Student: A methionine sits among small alanines and polar side chains at this site on the target, a recombinase family protein from Bacillota. What surrounds it?

The target sequence is: FGYRMELGESVLHPAEAETVRWIYDSYLAGASYNALVDKHQERGIPYDGDKPWNKNMAARILADRRYSGEGGFPSIISEAQFQMVQARRQERTTPC

The starting design, a 78-residue minibinder, is: SSSDEEFELVYRALGMSEEEMRALAREYGLSEKQYREVLSILARALKAQGYSSGELSREEAARYYRIFKLALRVFRSQ

Folding the sequences together gives this model.
Amino acid sequence: FGYRMELGESVLHPAEAETVRWIYDSYLAGASYNALVDKHQERGIPYDGDKPWNKNMAARILADRRYSGEGGFPSIISEAQFQMVQARRQERTTPC
Amino acid sequence: SSSDEEFELVYRALGMSEEEMRALAREYGLSEKQYREVLSILARALKAQGYSSGELSREEAARYYRIFKLALRVFRSQ
Repeated sequence: FGYRMELGESVLHPAEAETVRWIYDSYLAGASYNALVDKHQERGIPYDGDKPWNKNMAARILADRRYSGEGGFPSIISEAQFQMVQARRQERTTPC
Repeated sequence: SSSDEEFELVYRALGMSEEEMRALAREYGLSEKQYREVLSILARALKAQGYSSGELSREEAARYYRIFKLALRVFRSQ
């Protein structure tokens, strides 16, 4: 998600890449996984065909290192933003 | 410039002056380039939630302040 193949290379998929950026920005702004899913459904951009988004898909996107440019993929978000998102995700997954 | 407008959005939203935010960034050892990236990240987060002007509630402003501090820590560790 976020990319498409062109002439044997991975390039940005414009609409999907914008969705990835919005997900990262919204999550940093305090959105929960449930809020991301609800807000995204209102935007009408499908993840996999006509399938609605779910929390697992949001979690996969927020963890995907390709979006910061790993593996030779075009960057959608900065490494710093990726690390900030991981730090916030760790705070949510390590309750005391 | 357009970046100045973005930064003004952040200062207004957090209720902090540029001097106050730069002083904190200097305490964490950020370069000017790193500081600008932090402000850009905050501005995009605000826009993603539909903020465009005015002041945030006290709870909202505190949330973005925590994001600012998180960004400073991330850049310090780089």

Tutor: The methionine is M84. It shares a target helix with A80, Q81 and R88, while another helix supplies D25, L28 and A29. The binder meets them with its third and fourth helices. Every structure and binding effect here is a model's prediction, not an experimental result.

Student: Each step mutates the baseline, the best binder so far. True or false: R63K is predicted to favor binding.

Tutor: False; binding looks unaffected. On the binder's fourth helix, R63 only grazes target A29 and G30. Lysine keeps the charge and hydrogen-bonds to the A29 backbone, without evident benefit, so the starting design stays the baseline.

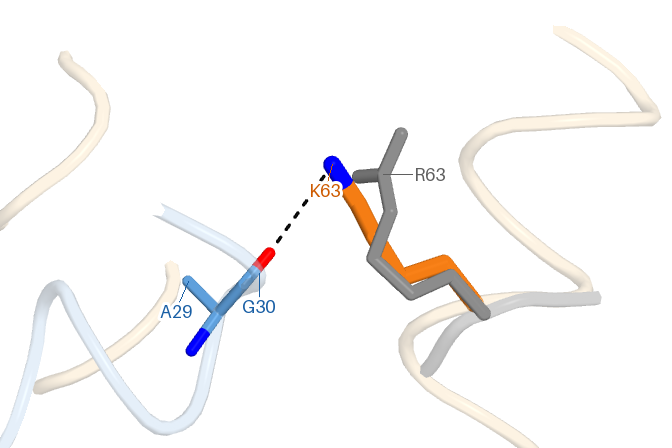
R63K beside target A29 and G30, with the old side chain in gray, the new in orange and target residues in blue. Here and below, any dashes link polar atoms that lie close in one sampled model; some don't hold up in repeat predictions, and the text doesn't count them.

Student: Would L70R be expected to bind weaker than the baseline, or stronger?

Tutor: Weaker, most likely. L70, also on the fourth helix, rests against target M84. Arginine instead lies along target A87 and R88 and forms a salt bridge with E91, while binder V74 loses target A80. The ion pair apparently cannot repay the lost nonpolar packing.

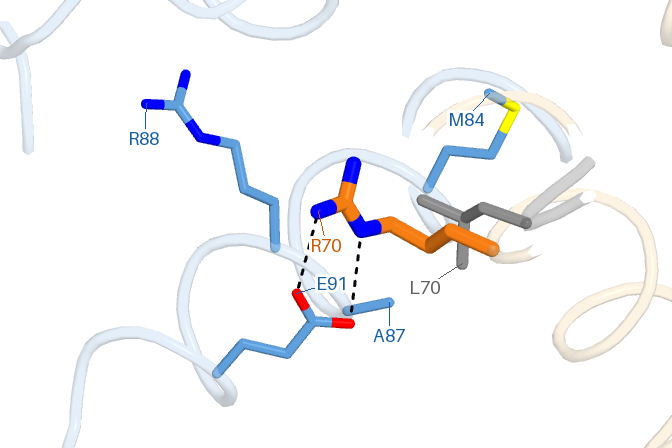
L70R with target M84, A87, R88 and E91.

Student: Is the predicted effect of R44M on affinity enhancing, neutral or detrimental?

Tutor: Detrimental. From the third helix, R44 forms a salt bridge with target D25 and a hydrogen bond to Q81, despite the like charge of target R21 nearby. Methionine gives no reliable pose, plausibly because it cannot replace those polar interactions.

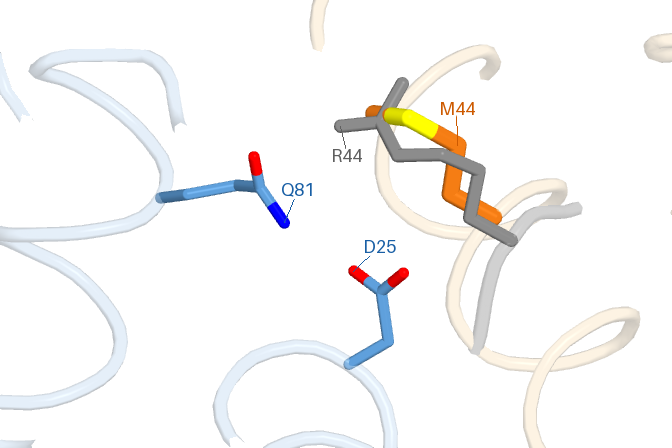
R44M with target D25 and Q81.

Student: True or false: F75W should favor binding.

Tutor: False; it is predicted to disfavor binding. F75, late in the fourth helix, touches target A80. With tryptophan the placement becomes uncertain, perhaps because the larger ring is hard to accommodate.

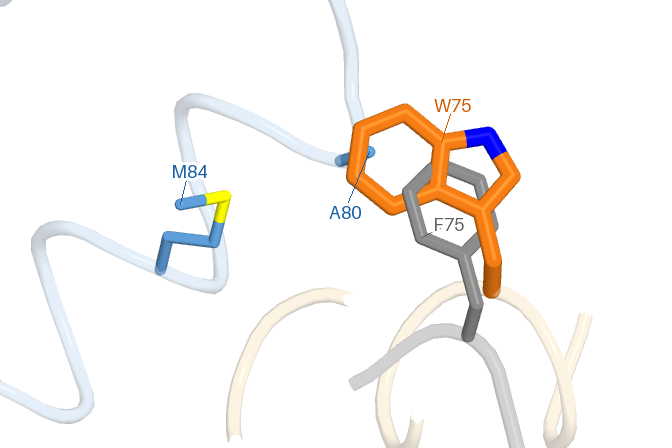
F75W with target A80 and M84.

Student: Does I41T come out weaker or stronger in the model?

Tutor: Much weaker. I41, on the third helix, nestles against target Q81 and M84. Threonine is also branched, but smaller and polar, and the model no longer settles on a pose. This spot seems to need nonpolar bulk.

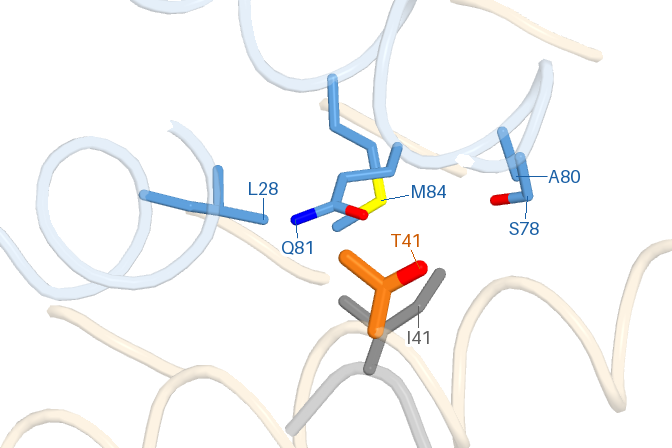
I41T with target L28, S78, A80, Q81 and M84.

Student: How would you classify the computed effect of L70K?

Tutor: Detrimental. Lysine yields no dependable arrangement to replace leucine's contact with target M84. As with arginine, a long, charged side chain seems a poor substitute.

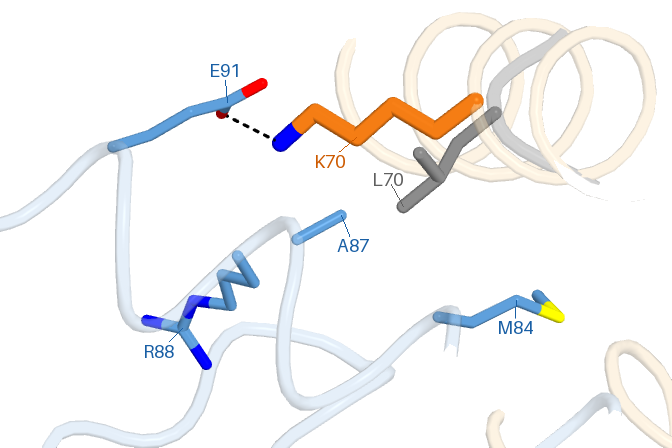
L70K with target M84, A87, R88 and E91.

Student: True or false: the model favors Q49E+L70V.

Tutor: False; predicted binding weakens. Q49, on the third helix, lies against target A29, and L70 against M84. The pair adds a negative charge at one contact and shortens the side chain at the other. The pose is uncertain, and either mutation could be responsible.

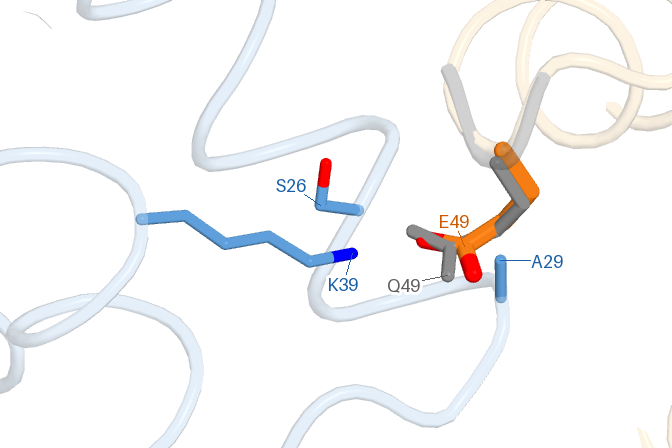
Q49E with target S26, A29 and K39.

Student: Would E37Q be predicted to bind weaker or stronger?

Tutor: Weaker, most likely. E37, on the third helix, hydrogen-bonds to S78 in a target loop. Glutamine has a similar shape, yet leaves the complex poorly defined. The charged carboxylate may be the better acceptor for that serine.

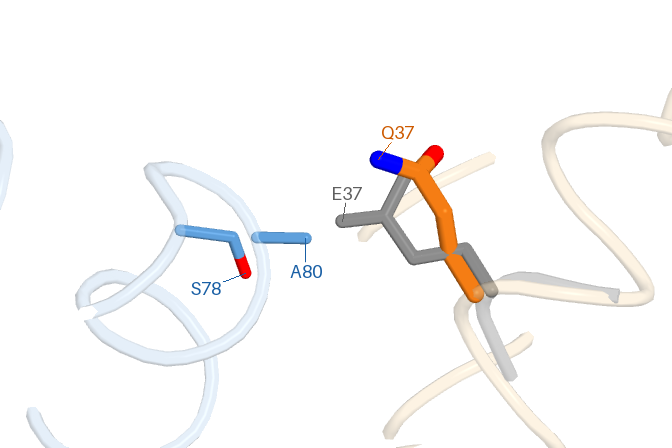
E37Q with target S78 and A80.

Student: Is I41E+V74F enhancing, neutral or detrimental in the predictions?

Tutor: Strongly detrimental, with no trustworthy pose. Both original residues touch target M84, and V74 on the fourth helix also meets A80 and Q83. Glutamate may bury a charge and phenylalanine may crowd the patch, but their effects cannot be separated.

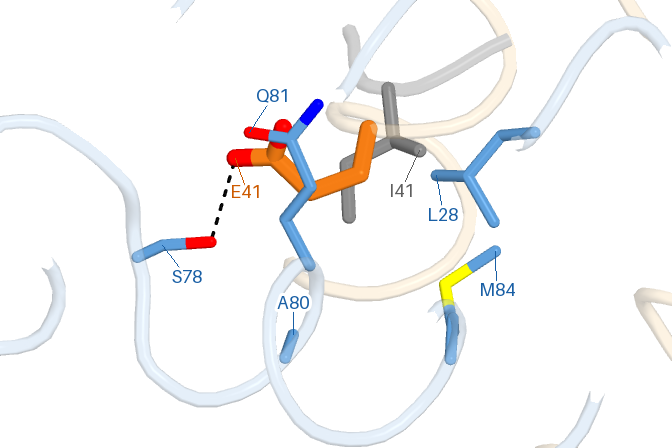
I41E with target L28, S78, A80, Q81 and M84.

Student: True or false: L70W is expected to favor binding.

Tutor: False; it is expected to disfavor it. Tryptophan is largely nonpolar, but the model cannot place this variant reliably. Leucine's fit against target M84 therefore seems to depend on size and shape too.

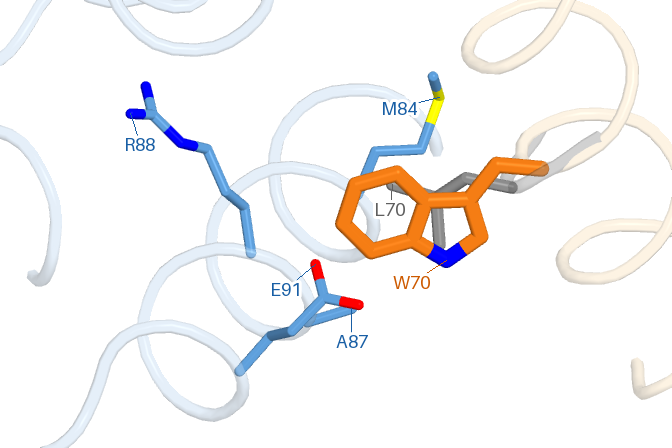
L70W with target M84, A87, R88 and E91.

Student: Is predicted binding weaker or stronger with E37Y?

Tutor: Far weaker, and no convincing pose emerges. Like glutamine, tyrosine removes the carboxylate that bonds to target S78. Its bulky ring may explain the larger loss. The starting design is still the baseline.

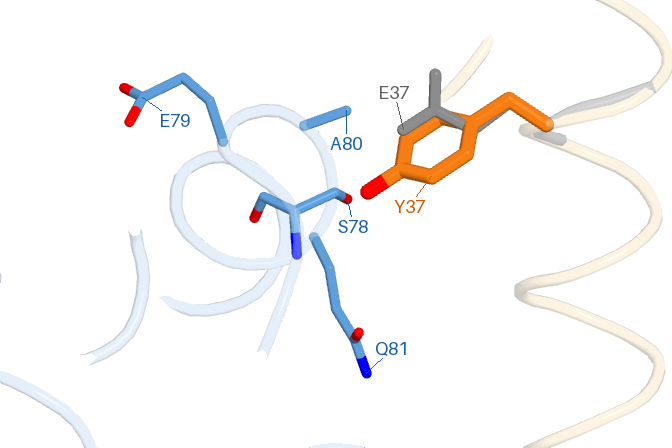
E37Y, laid onto the earlier design's pose, with target S78, E79, A80 and Q81.

Student: Classify the modelled effect of A45V+E55D.

Tutor: Neutral. A45, on the third helix, touches target A29. Valine reaches D25 and L28 as well, but binder R44 loses its packing against D25, so the changes may cancel. Binder loop position 55 has no lasting target contact either way. Neither mutation is kept.

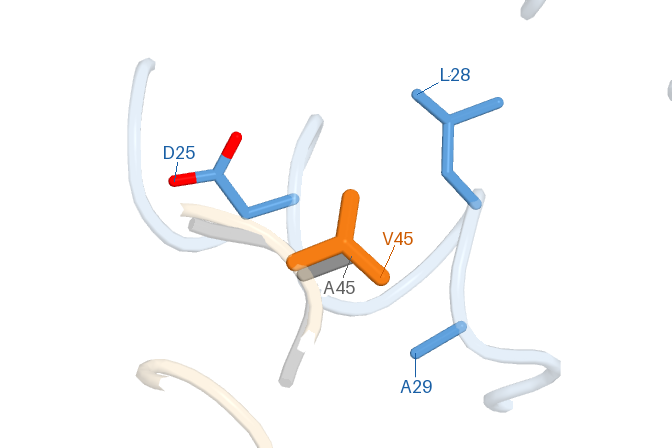
A45V with target D25, L28 and A29.

Student: True or false: A48V+F75L should favor binding.

Tutor: True, by prediction, and this becomes the baseline. On the third helix, A48 touches target D25 and S26, whereas valine meets D25 and W22, whose ring suits a nonpolar partner. L75 keeps phenylalanine's contact with target A80.

Elsewhere, binder I41 gains target A80, binder R73 forms a salt bridge with target E91, and binder R44 no longer sits close to target R21. Binder V74, though, loses target A80 and M84. This step cannot divide the credit between the mutations.

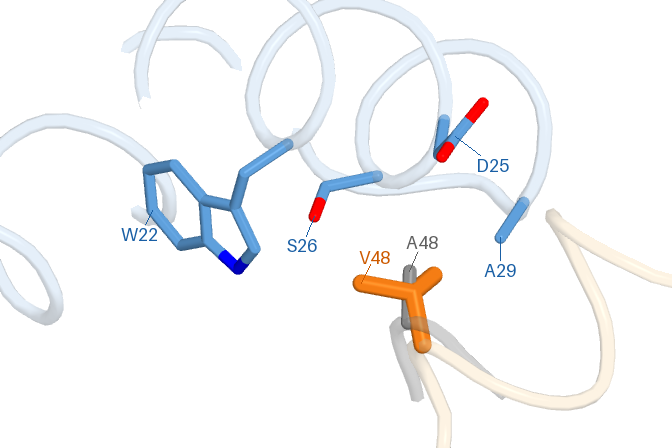
A48V with target W22, D25, S26 and A29.

Student: Would E19R+V48A be expected to bind weaker or stronger than that baseline?

Tutor: Weaker, most likely, so it is dropped. Alanine returns to target D25 and S26 and gives up W22. Position 19, on the binder's second helix, makes no consistent target contact before or after. That suggests valine matters, although the charge reversal could contribute.

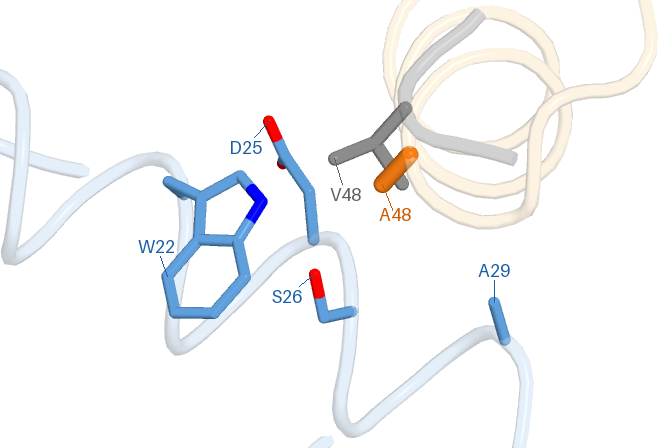
V48A with target W22, D25, S26 and A29.

Student: In the model, is S53G enhancing, neutral or detrimental?

Tutor: Neutral, so the baseline stands. Neither serine nor glycine in this binder loop holds a contact with the target. Binder R44 shifts against target R21 and loses its hydrogen bond to Q81, at no clear cost.

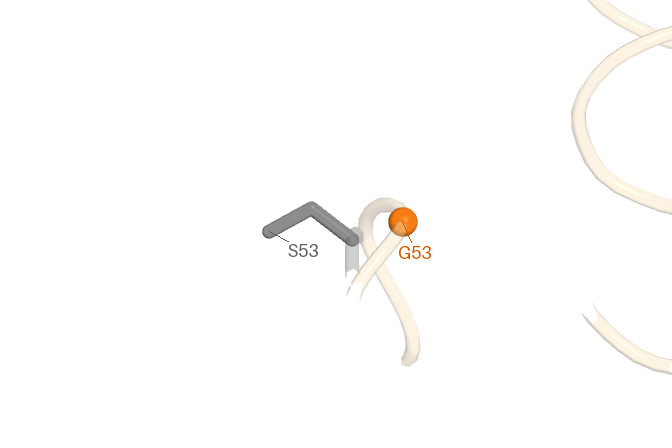
S53G, with no target residue close enough to be drawn.

Student: True or false: V38A is predicted to favor binding.

Tutor: True, and it joins the baseline. Position 38 is on the third helix but has no stable target contact with either side chain. Binder V74 regains target A80 and M84, and binder V48 adds S26, while the I41 contact with A80 and the R73 salt bridge disappear. Alanine may let the helices settle differently, but the contacts do not establish the cause.

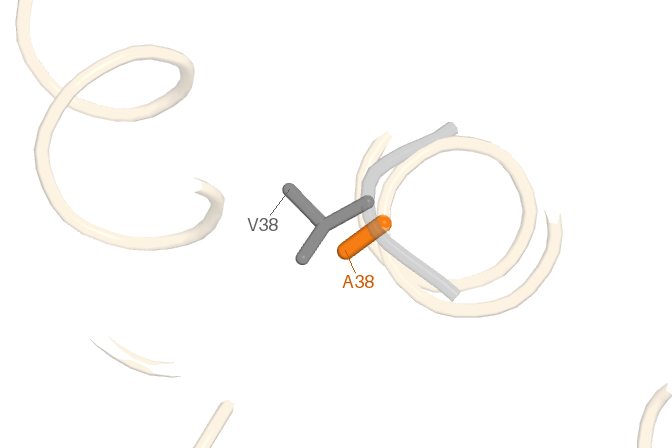
V38A, with no target residue near enough to be shown.

Student: Does A45D+V74A come out weaker or stronger?

Tutor: Much weaker in the prediction, with no credible pose, so it is discarded. Aspartate puts a charge where alanine meets target A29, possibly too near target D25. Shrinking V74 could strip packing from target A80, Q83 and M84. Either or both may be to blame.

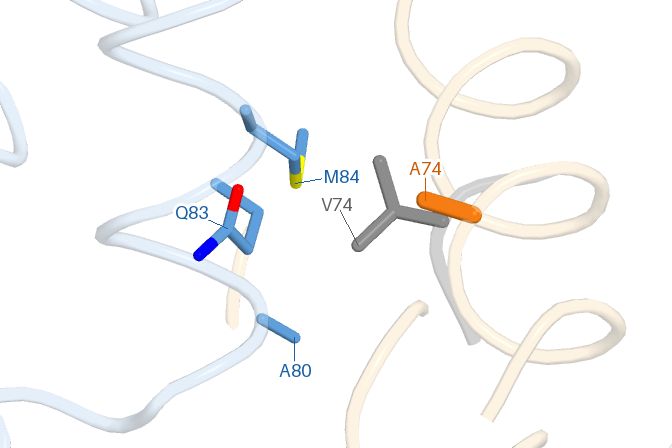
V74A, laid onto the earlier design's pose, with target A80, Q83 and M84.

Student: How would you classify the predicted effect of M21A+I67T?

Tutor: Enhancing, and both are kept. On the fourth helix, I67 only brushes target L28, A29 and M84. Threonine hydrogen-bonds to the L28 backbone and to target R88. Binder Y64 picks up target A29, while binder L70 loses a contact with A87. Binder position 21, on the second helix, has no persistent target contact as methionine or alanine. The new hydrogen bonds are the likelier explanation, though I67T is never tried alone.

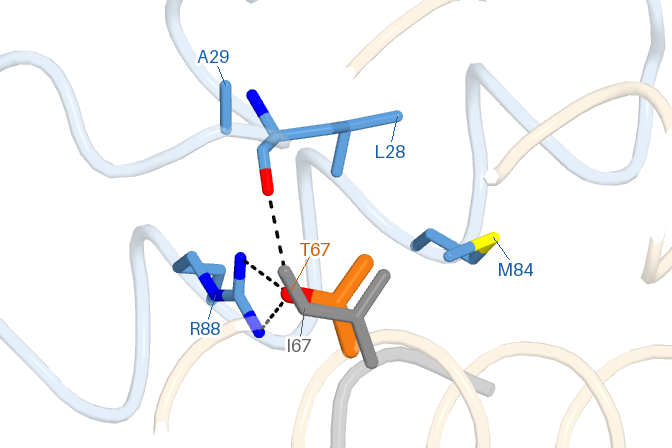
I67T with target L28, A29, M84 and R88.

Student: Which design is best overall?

Tutor: The one carrying M21A+V38A+A48V+I67T+F75L. Its predicted binding is far better than the starting design's, and its modelled interface is confident.

Its sequence is: SSSDEEFELVYRALGMSEEEARALAREYGLSEKQYREALSILARALKVQGYSSGELSREEAARYYRTFKLALRVLRSQ

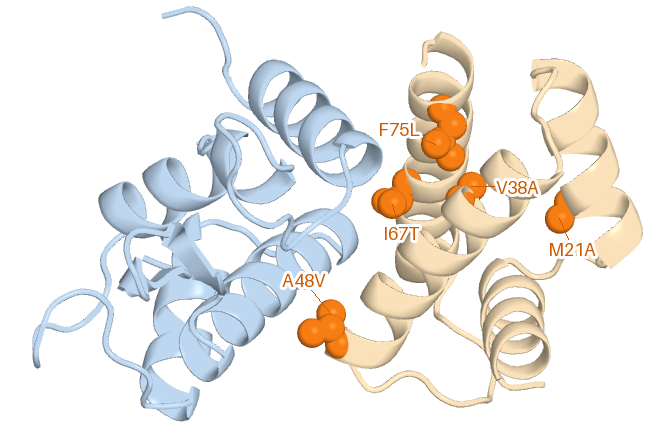
The final complex, with the target in pale blue, the binder in pale orange and side chains that differ from the start as orange spheres.

Student: So what does this target want from a binder?

Tutor: The predictions favor a nonpolar cluster around target M84 and A80, built from binder I41, L70, A71, V74 and L75. At the other target helix, they favor a compact residue at binder position 45 against A29, and probably valine at 48 to reach W22.

Around that packing, they favor specific polar partners: binder E37 for target S78, R44 for target D25, and probably T67 for the target's L28 backbone and R88. Binder position 63 accepts arginine or lysine, and alanine at 38 appears to help indirectly.

They disfavor a small polar residue at binder position 41, positive charges at 70, tryptophan at 70 or 75, and losing the charged side chains at 37 and 44. In these models, a new salt bridge or hydrogen bond is no guarantee of improvement, least of all when it costs packing against target M84.